# Substitutions in a nanobody against a molybdopterin synthase subunit

The target was the molybdopterin synthase sulfur carrier subunit from the Terrabacteria group.

Target sequence: MTNVKVIFFGQLRTFTGTRERTISLEDSADLSHLISRLNEEYDNFEAQINSIKGLRILVNGREYELTGGLNTPLYEGDTVVFLPPVFGG

Starting nanobody: QVQLQESGGGLVQPGGSLRLSCAASGSISLIILEGWYRQDPGKGRELVALILSSGFPDYAGSVKGRFTISRDNAKNTVYLEMSSLKPEDTAVYYCNALAILKDGDLPDFWGQGTQVTVSS

Predicted starting complex, target first:
């Protein structure tokens, strides 16, 4: 089992009702597996994140496009942040 | 364990400039992102600007084009350069950091706040 900490910002914090969660994944899981697991826990989670224009996903502080996209491998103790954009005043 | 210290606030006339600093000290494993929030009396804290560990910044619409956030990784210090200041920018400004500790804790690290007053 691989334990990953997930941090929610903005509207995702409201949607999930929490700042953070620890999620247990199978070994060798990637970011897509984490999103699927979150979608099981929070109804329509995947649709929610897909609807947020400009959403950033950070894996240990790096944007996921730079770490392998949805295939970014996840390891024990990793932190994944779902960060909607700040703008909109 | 981790301390954030803001400085650089003060009284300035409309159109003026200030630079806020946020120095981090203590045992820091990894900072994921840092932000500046501001708060009017009796209201909640509003996110003003954030900066990712990569250096990528993002801004609230009300300050975009006037404020610049930056980080000096060697000093563990984040700056908010504020220009073209308006009376509505008057607030207590707080630095916040999202940091990963080795044990997985993600405490909210907040500074004590620094007052910015824009008044004619």
């Amino acid at each position: 089992m691989t334990n990953v900490k997930v941090i929610f910002f903005g509207q995702l914090r409201t949607f999930t009702g929490t700042r953070e969660r620890t999620i247990s994944l199978e070994d060798s899981a990637d970011l897509s597996h984490l999103i699927s697991r979150l979608n099981e826990e929070y109804d329509n989670f995947e649709a929610q994140i897909n609807s947020i224009k400009g959403l950033r996903i950070l894996v240990n502080g790096r944007e996921y496009e730079l770490t392998g996209g949805l295939n970014t491998p996840l390891y024990e103790g990793d932190t994944v942040v779902f960060l909607p954009p700040v703008f909109g005043g | 364990q981790v301390q954030l210290q803001e400085s650089g606030g003060g009284l300035v006339q409309p159109g003026g400039s200030l630079r806020l600093s946020c120095a981090a000290s203590g045992s820091i494993s990894l900072i994921i992102l840092e932000g500046w929030y501001r708060q009017d009396p009796g209201k909640g804290r509003e996110l003003v600007a954030l900066i990712l560990s990569s250096g990528f910044p993002d801004y609230a619409g009300s300050v975009k084009g006037r404020f610049t956030i930056s980080r000096d990784n060697a000093k563990n210090t984040v700056y908010l350069e504020m220009s073209s200041l308006k009376p509505e920018d008057t607030a207590v400004y707080y630095c916040n950091a999202l940091a990963i500790l080795k044990d997985g804790d993600l405490p909210d690290f907040w500074g004590q706040g620094t007052q910015v007053t824009v008044s004619s």

Every structure and binding effect we will discuss was computed rather than measured.

## Design 1

We begin with Leu33Asn in CDR1 and Tyr59Arg in CDR2, numbering sequentially along each chain. This pair was inferior by the score, so the starting nanobody remained the parent sequence, our best design so far. Neither version could be placed reliably on the target, leaving no contacts to explain the difference.

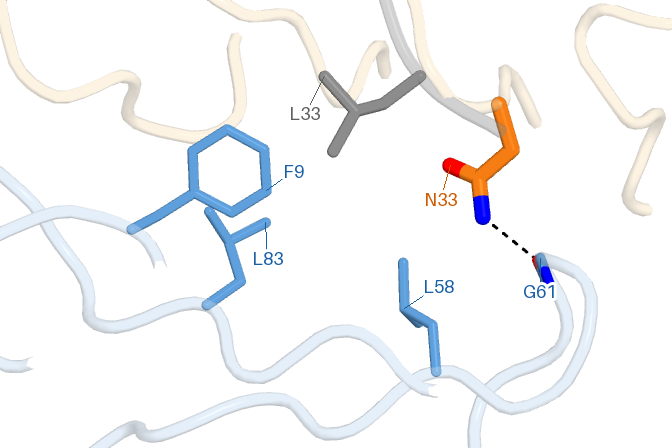
Leu33Asn, with the old side chain in gray, the new one in orange, and target residues Phe9, Leu58, Gly61 and Leu83 in blue. Only one of the repeated predictions is pictured each time, with dashes for its possible hydrogen bonds; the text goes by what most predictions agree on, which may be fewer bonds.

## Design 2

A single CDR3 substitution, Asp105Ser, was expected to enhance affinity, and it entered the parent sequence. We now had a credible binding arrangement, in which Ser105 just grazed the target's Lys5. So faint a contact hardly explained the gain. Perhaps a small, neutral side chain suited the loop better than a charged one.

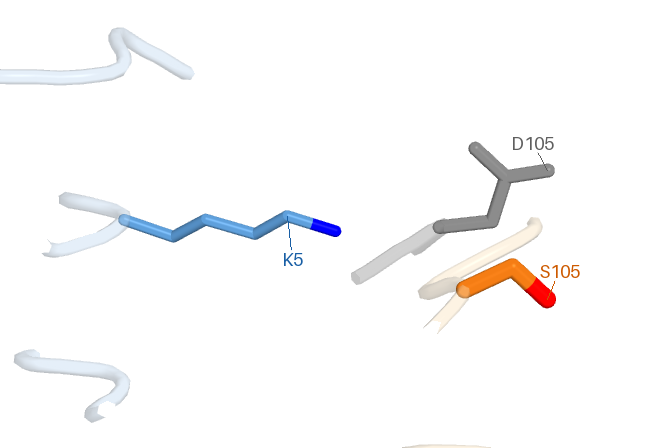
Asp105Ser, shown with target Lys5.

## Design 3

Leu52Phe and Phe56Glu in CDR2, together with Leu98Phe and Leu106Met in CDR3, were far inferior by the score. Consider what the original side chains did. Leu52 lay against target Leu58 and Glu63, Phe56 against target Arg56, Leu98 against target Phe9, and Leu106 against target Ile7. The variant had no dependable placement. Rigid rings may have fitted poorly where leucines had been, but we cannot blame any one substitution.

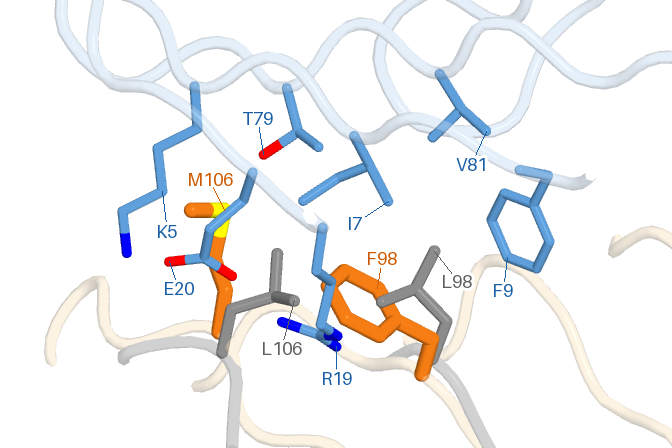
Leu106Met and Leu98Phe, laid onto the parent's pose, with target residues including Ile7, Phe9 and Arg19.

## Design 4

Next came Leu33Ile with Leu98Asn, a combination expected to reduce affinity sharply. Both leucines had touched the target's Phe9, and Leu33 had also reached target Leu83. With both replaced, the model no longer settled on a complex. Altering two neighbors of the same aromatic ring at once may have disturbed too much of this hydrophobic patch.

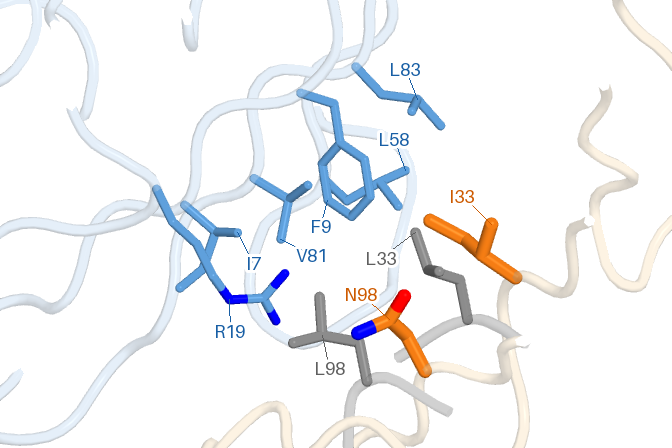
Leu33Ile and Leu98Asn, with target residues including Phe9, Arg19 and Leu83.

## Design 5

The set Asp58Leu, Tyr59Leu, Leu98Trp and Gly104Trp proved greatly inferior by the score. In the parent sequence, Asp58 rested on target Val86 and hydrogen-bonded to its backbone, while Tyr59 brushed the same residue. Leu98 met target Phe9, and the backbone of Gly104 bonded to target Lys5.

No convincing arrangement survived. A leucine side chain cannot reproduce aspartate's hydrogen bond, and tryptophan needs far more room than glycine, so there were several plausible causes.

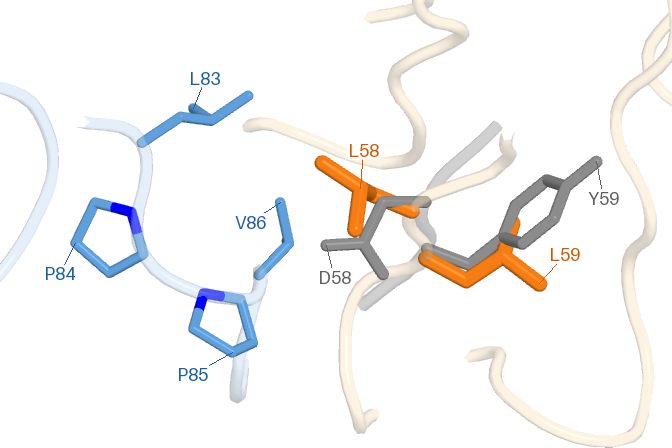
Asp58Leu and Tyr59Leu, with target Leu83, Pro84, Pro85 and Val86.

## Design 6

With Leu30Asn, Ile32Thr, Phe56Tyr and Pro107Asp, a large reduction in affinity was expected. In CDR1, Leu30 had leaned on target Asn60, and Ile32 had covered target Gly61, Thr79 and Val81. Phe56 had lain against target Arg56, and Pro107 had skimmed target Arg19. The nanobody's position now became uncertain, possibly because the more polar CDR1 offered less surface for hydrophobic packing.

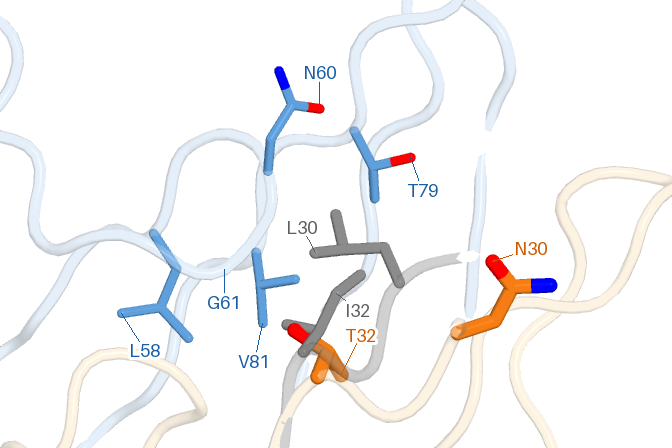
Ile32Thr and Leu30Asn, with target residues including Asn60, Gly61, Thr79 and Val81.

## Design 7

Pairing Leu33Ile with Asp103Ser gave a design that was inferior by the score. Leu33 had sat against target Phe9 and Leu83, whereas Asp103 in CDR3 had no lasting partner. The variant could not be positioned with confidence. Isoleucine branches closer to the backbone than leucine, which might have mattered in this setting, but so might the lost charge.

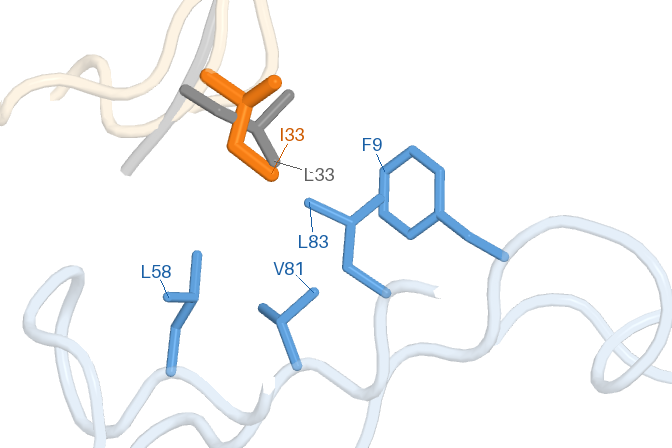
Leu33Ile, with target Phe9, Leu58, Val81 and Leu83.

## Design 8

Pro57Ala and Leu98Asn together were superior by the score, and both were carried forward. Position 57 in CDR2 made no persistent contact before or after. Asn98 kept the packing against target Phe9 and added a hydrogen bond to target Arg19, a natural partner for an amide oxygen.

The whole nanobody also shifted. Leu30 gained target Thr79, Ile32 traded target Gly61 and Thr79 for Phe9, framework Leu47 reached target Phe87, and Leu50 left target Leu83. Recall that Leu98Asn also appeared in design 4. Its value may have depended on its neighbors, or removing the proline may have supplied the benefit.

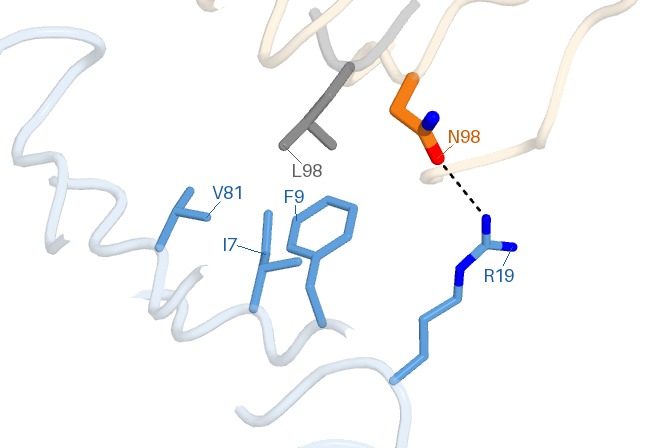
Leu98Asn, with target Ile7, Phe9, Arg19 and Val81.

## Design 9

On its own, Ser105Pro was expected to reduce affinity greatly. Ser105 had no stable target contact in this parent sequence, yet replacing it left the complex ill defined. We can infer a backbone effect: proline restricts the chain's shape and lacks an amide hydrogen, and either property could have disturbed CDR3.

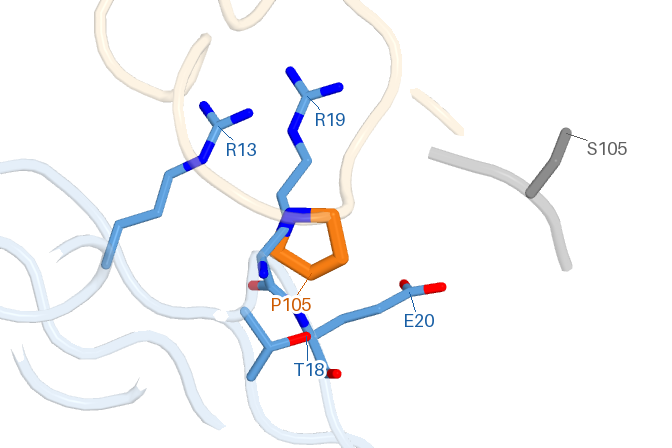
Ser105Pro, laid onto the parent's pose, with target Arg13, Thr18, Arg19 and Glu20.

## Design 10

Another lone substitution, Leu30Gln, came out far inferior by the score. Leu30 had nestled against target Asn60 and Thr79, and with glutamine there was no trustworthy placement. Notice that both target residues were polar. Even polar residues offer surfaces to pack against, and here a branched, nonpolar side chain apparently used them better than a flexible amide.

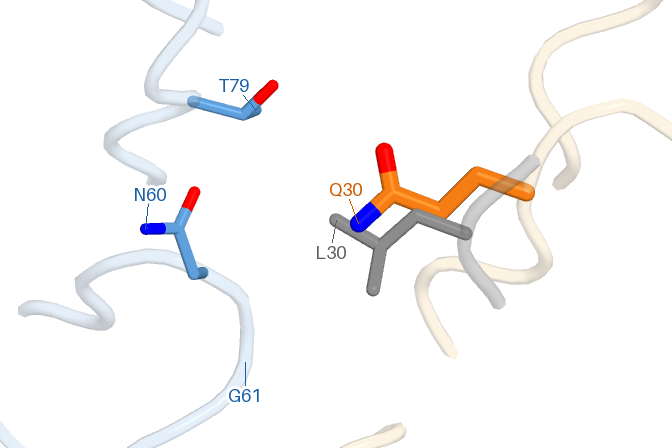
Leu30Gln, with target Asn60, Gly61 and Thr79.

## Design 11

Leu52Ile and Leu106Trp were jointly expected to enhance affinity, giving us a new parent sequence. Ile52 kept target Leu83 but gave up target Leu58. Trp106 retained the packing on target Ile7 and Arg19 and the backbone hydrogen bond to that arginine, while extending to target Phe9 and Glu20. Meanwhile, the nanobody's Asn98 lost its bond to Arg19. The broad indole ring may have outweighed these losses, although neither substitution was tested alone.

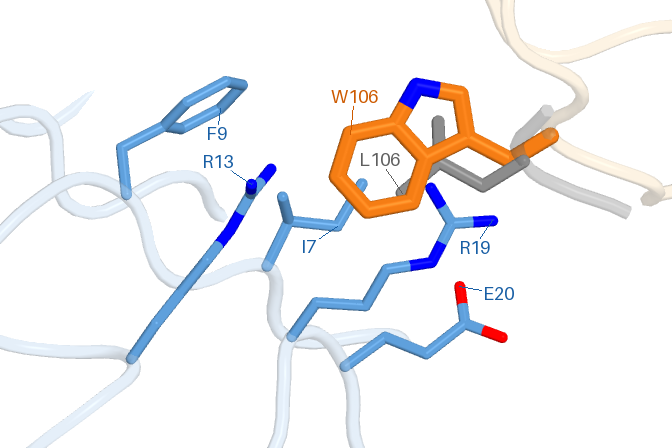
Leu106Trp, with target Ile7, Phe9, Arg13, Arg19 and Glu20.

## Design 12

Two reversions, Ile52Leu and Trp106Leu, came with Phe56His and Asp103Ser, and the result was far inferior by the score. Leu52 still met target Leu83, and position 103 still had no regular partner. His56 stayed against target Arg56 and even added a hydrogen bond to it. Leu106 kept its backbone bond but stopped packing against target Phe9 and Arg19. That loss may have contributed, and an extra hydrogen bond was evidently no guarantee of improvement.

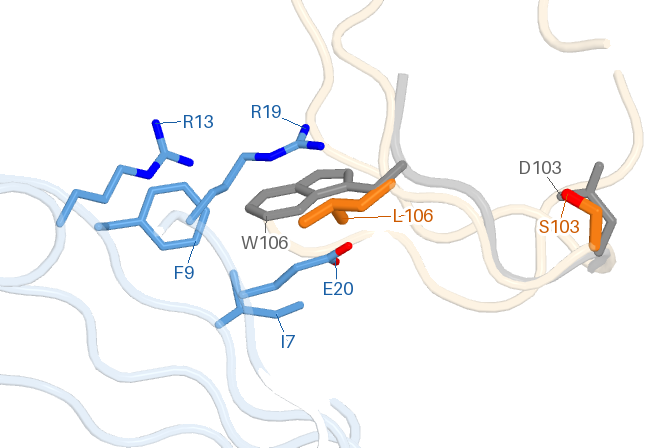
Trp106Leu and Asp103Ser, with target Ile7, Phe9, Arg13, Arg19 and Glu20.

## Design 13

Leu33Ile and Asp103Ser returned on the newer parent sequence, where they were expected to reduce affinity substantially. Ile33 touched target Phe9 and Leu83 just as leucine had, and Ser103 remained unengaged. Nearby, Leu30 slipped off target Thr79. These modest changes in contact did not account for so large a drop.

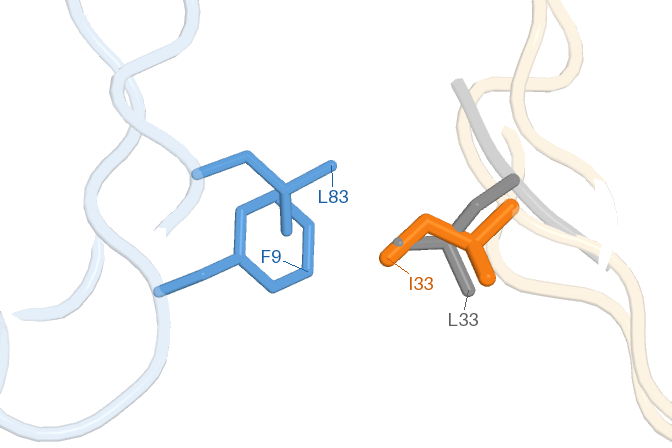
Leu33Ile, with target Phe9 and Leu83.

## Design 14

In CDR2, Ser53Asp made the design greatly inferior by the score. Serine had fitted against the target's Gly61 and hydrogen-bonded to its backbone. With aspartate, no clear binding mode emerged. A hydroxyl can donate a hydrogen bond, whereas a carboxylate ordinarily cannot and is costly to bury, so this close approach probably favored a small, neutral residue.

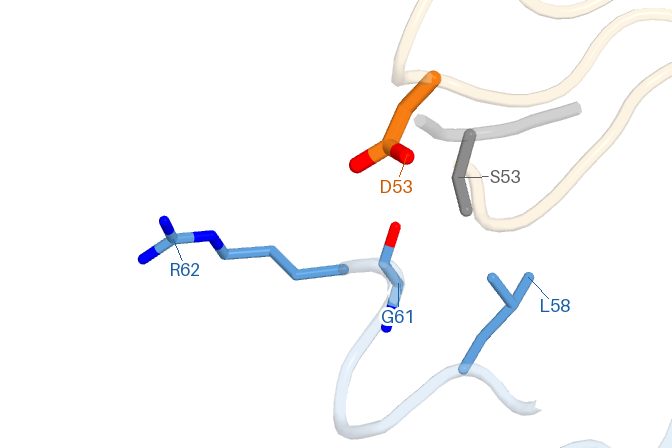
Ser53Asp, with target Leu58, Gly61 and Arg62.

## Design 15

For Ser105Pro combined with Trp106Leu, the expectation was much reduced affinity. Pro105 lightly touched target Glu20, where serine had made no consistent contact. Leu106 formed backbone hydrogen bonds with target Arg19 and Glu20, but its packing shrank to target Ile7. Leu30 also lost target Thr79. Given design 9, proline was a reasonable suspect, though the thinner packing could have shared the cost.

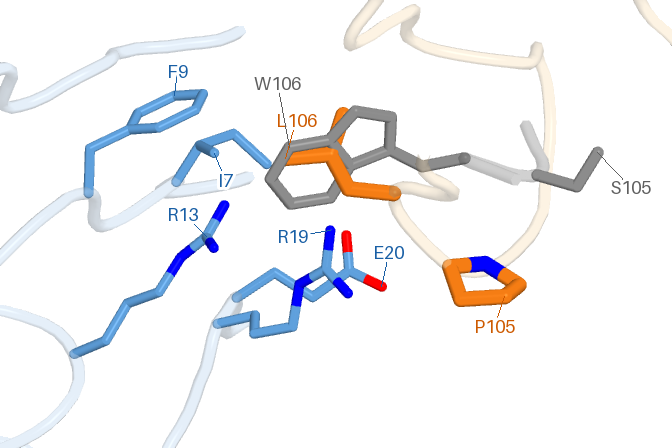
Trp106Leu and Ser105Pro, with target Ile7, Phe9, Arg13, Arg19 and Glu20.

## Design 16

Phe56Asn and Asp58Tyr, both in CDR2, were far inferior by the score. In the parent sequence, Phe56 lay against target Arg56 and Asp58 against target Phe87. The variant's orientation was unresolved. An aromatic ring offers arginine a broad face that asparagine cannot match, and tyrosine may have crowded the target's Phe87, but we cannot separate those possibilities.

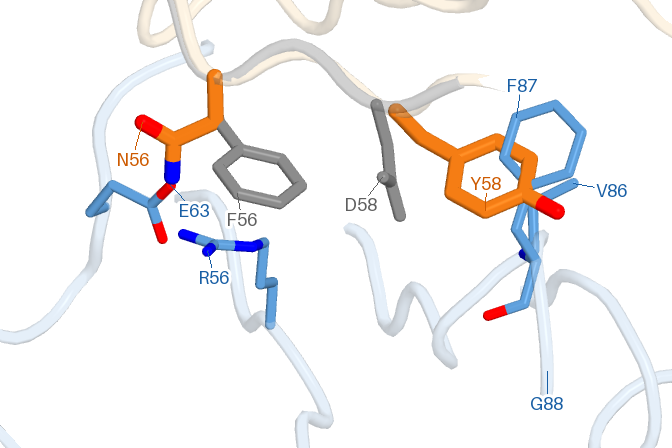
Asp58Tyr and Phe56Asn, laid onto the parent's pose, with target residues including Arg56, Val86 and Phe87.

## Design 17

Ser29Arg, Leu33Ile, Trp106Leu and Pro107Ala were together expected to enhance affinity, and all were kept. Arg29, like the serine before it, had no steady partner. Ile33 held target Phe9 but lost target Leu83. Leu106 packed against target Ile7 and Arg19, giving up Phe9, Glu20 and the backbone hydrogen bond. Ala107 newly grazed target Arg19, and Leu30 exchanged target Thr79 for Gly61.

The contacts did not explain the gain. Leu33Ile and Trp106Leu had both appeared in inferior designs, so the added charge at position 29 or a freer backbone at 107 may have changed their context.

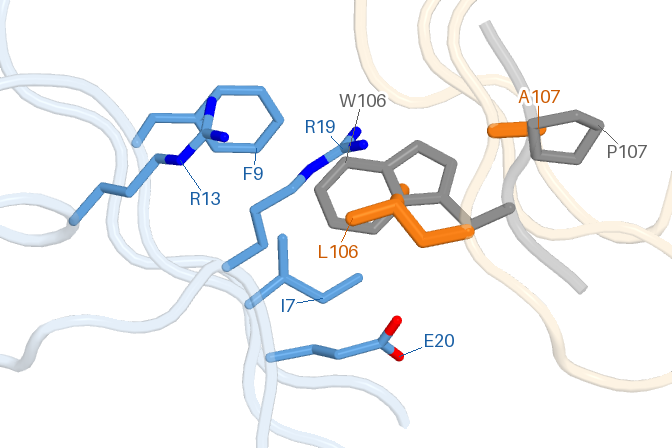
Trp106Leu and Pro107Ala, with target Ile7, Phe9, Arg13, Arg19 and Glu20.

## What the predictions favored

Design 17 was the best overall, far superior to the start by the score and with a confidently modelled interface. It carried Ser29Arg, Leu33Ile, Leu52Ile, Pro57Ala, Leu98Asn, Asp105Ser and Pro107Ala.

Final sequence: QVQLQESGGGLVQPGGSLRLSCAASGSIRLIIIEGWYRQDPGKGRELVALIISSGFADYAGSVKGRFTISRDNAKNTVYLEMSSLKPEDTAVYYCNANAILKDGSLADFWGQGTQVTVSS

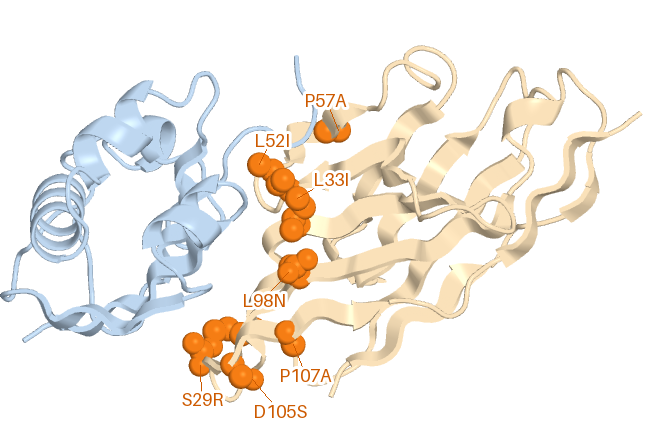
The final complex, with the target in pale blue, the nanobody in pale orange, and side chains that differ from the start as orange spheres.

So what did this target want? The predictions favored aliphatic side chains over its hydrophobic strands. Ile32 and Ile33 met target Phe9, Ile52 covered target Leu58 and Leu83, and Ile100 and Leu106 met target Ile7, with tryptophan also accommodated at 106. Around them, Leu30 rested on target Asn60 and Gly61, and aromatic Phe56 on target Arg56. The nanobody's Leu47, Leu50, Asp58 and Ala60 gathered around target Phe87.

Small, neutral residues supplied the hydrogen bonds: Ser53 to the backbone of target Gly61, Ser54 to target Glu63, Asn98 to target Arg19, and the Gly104 backbone to target Lys5.

The clearest things to avoid, each tested alone, were glutamine at nanobody position 30, aspartate at 53 and proline at 105, where serine was also preferred to aspartate. More tentatively, the predictions argued against large rings at 98 and against replacing Phe56. They favored keeping the nonpolar cover and the small hydrogen-bonding residues intact, while the outcome at positions 33, 98 and 106 varied with the accompanying substitutions.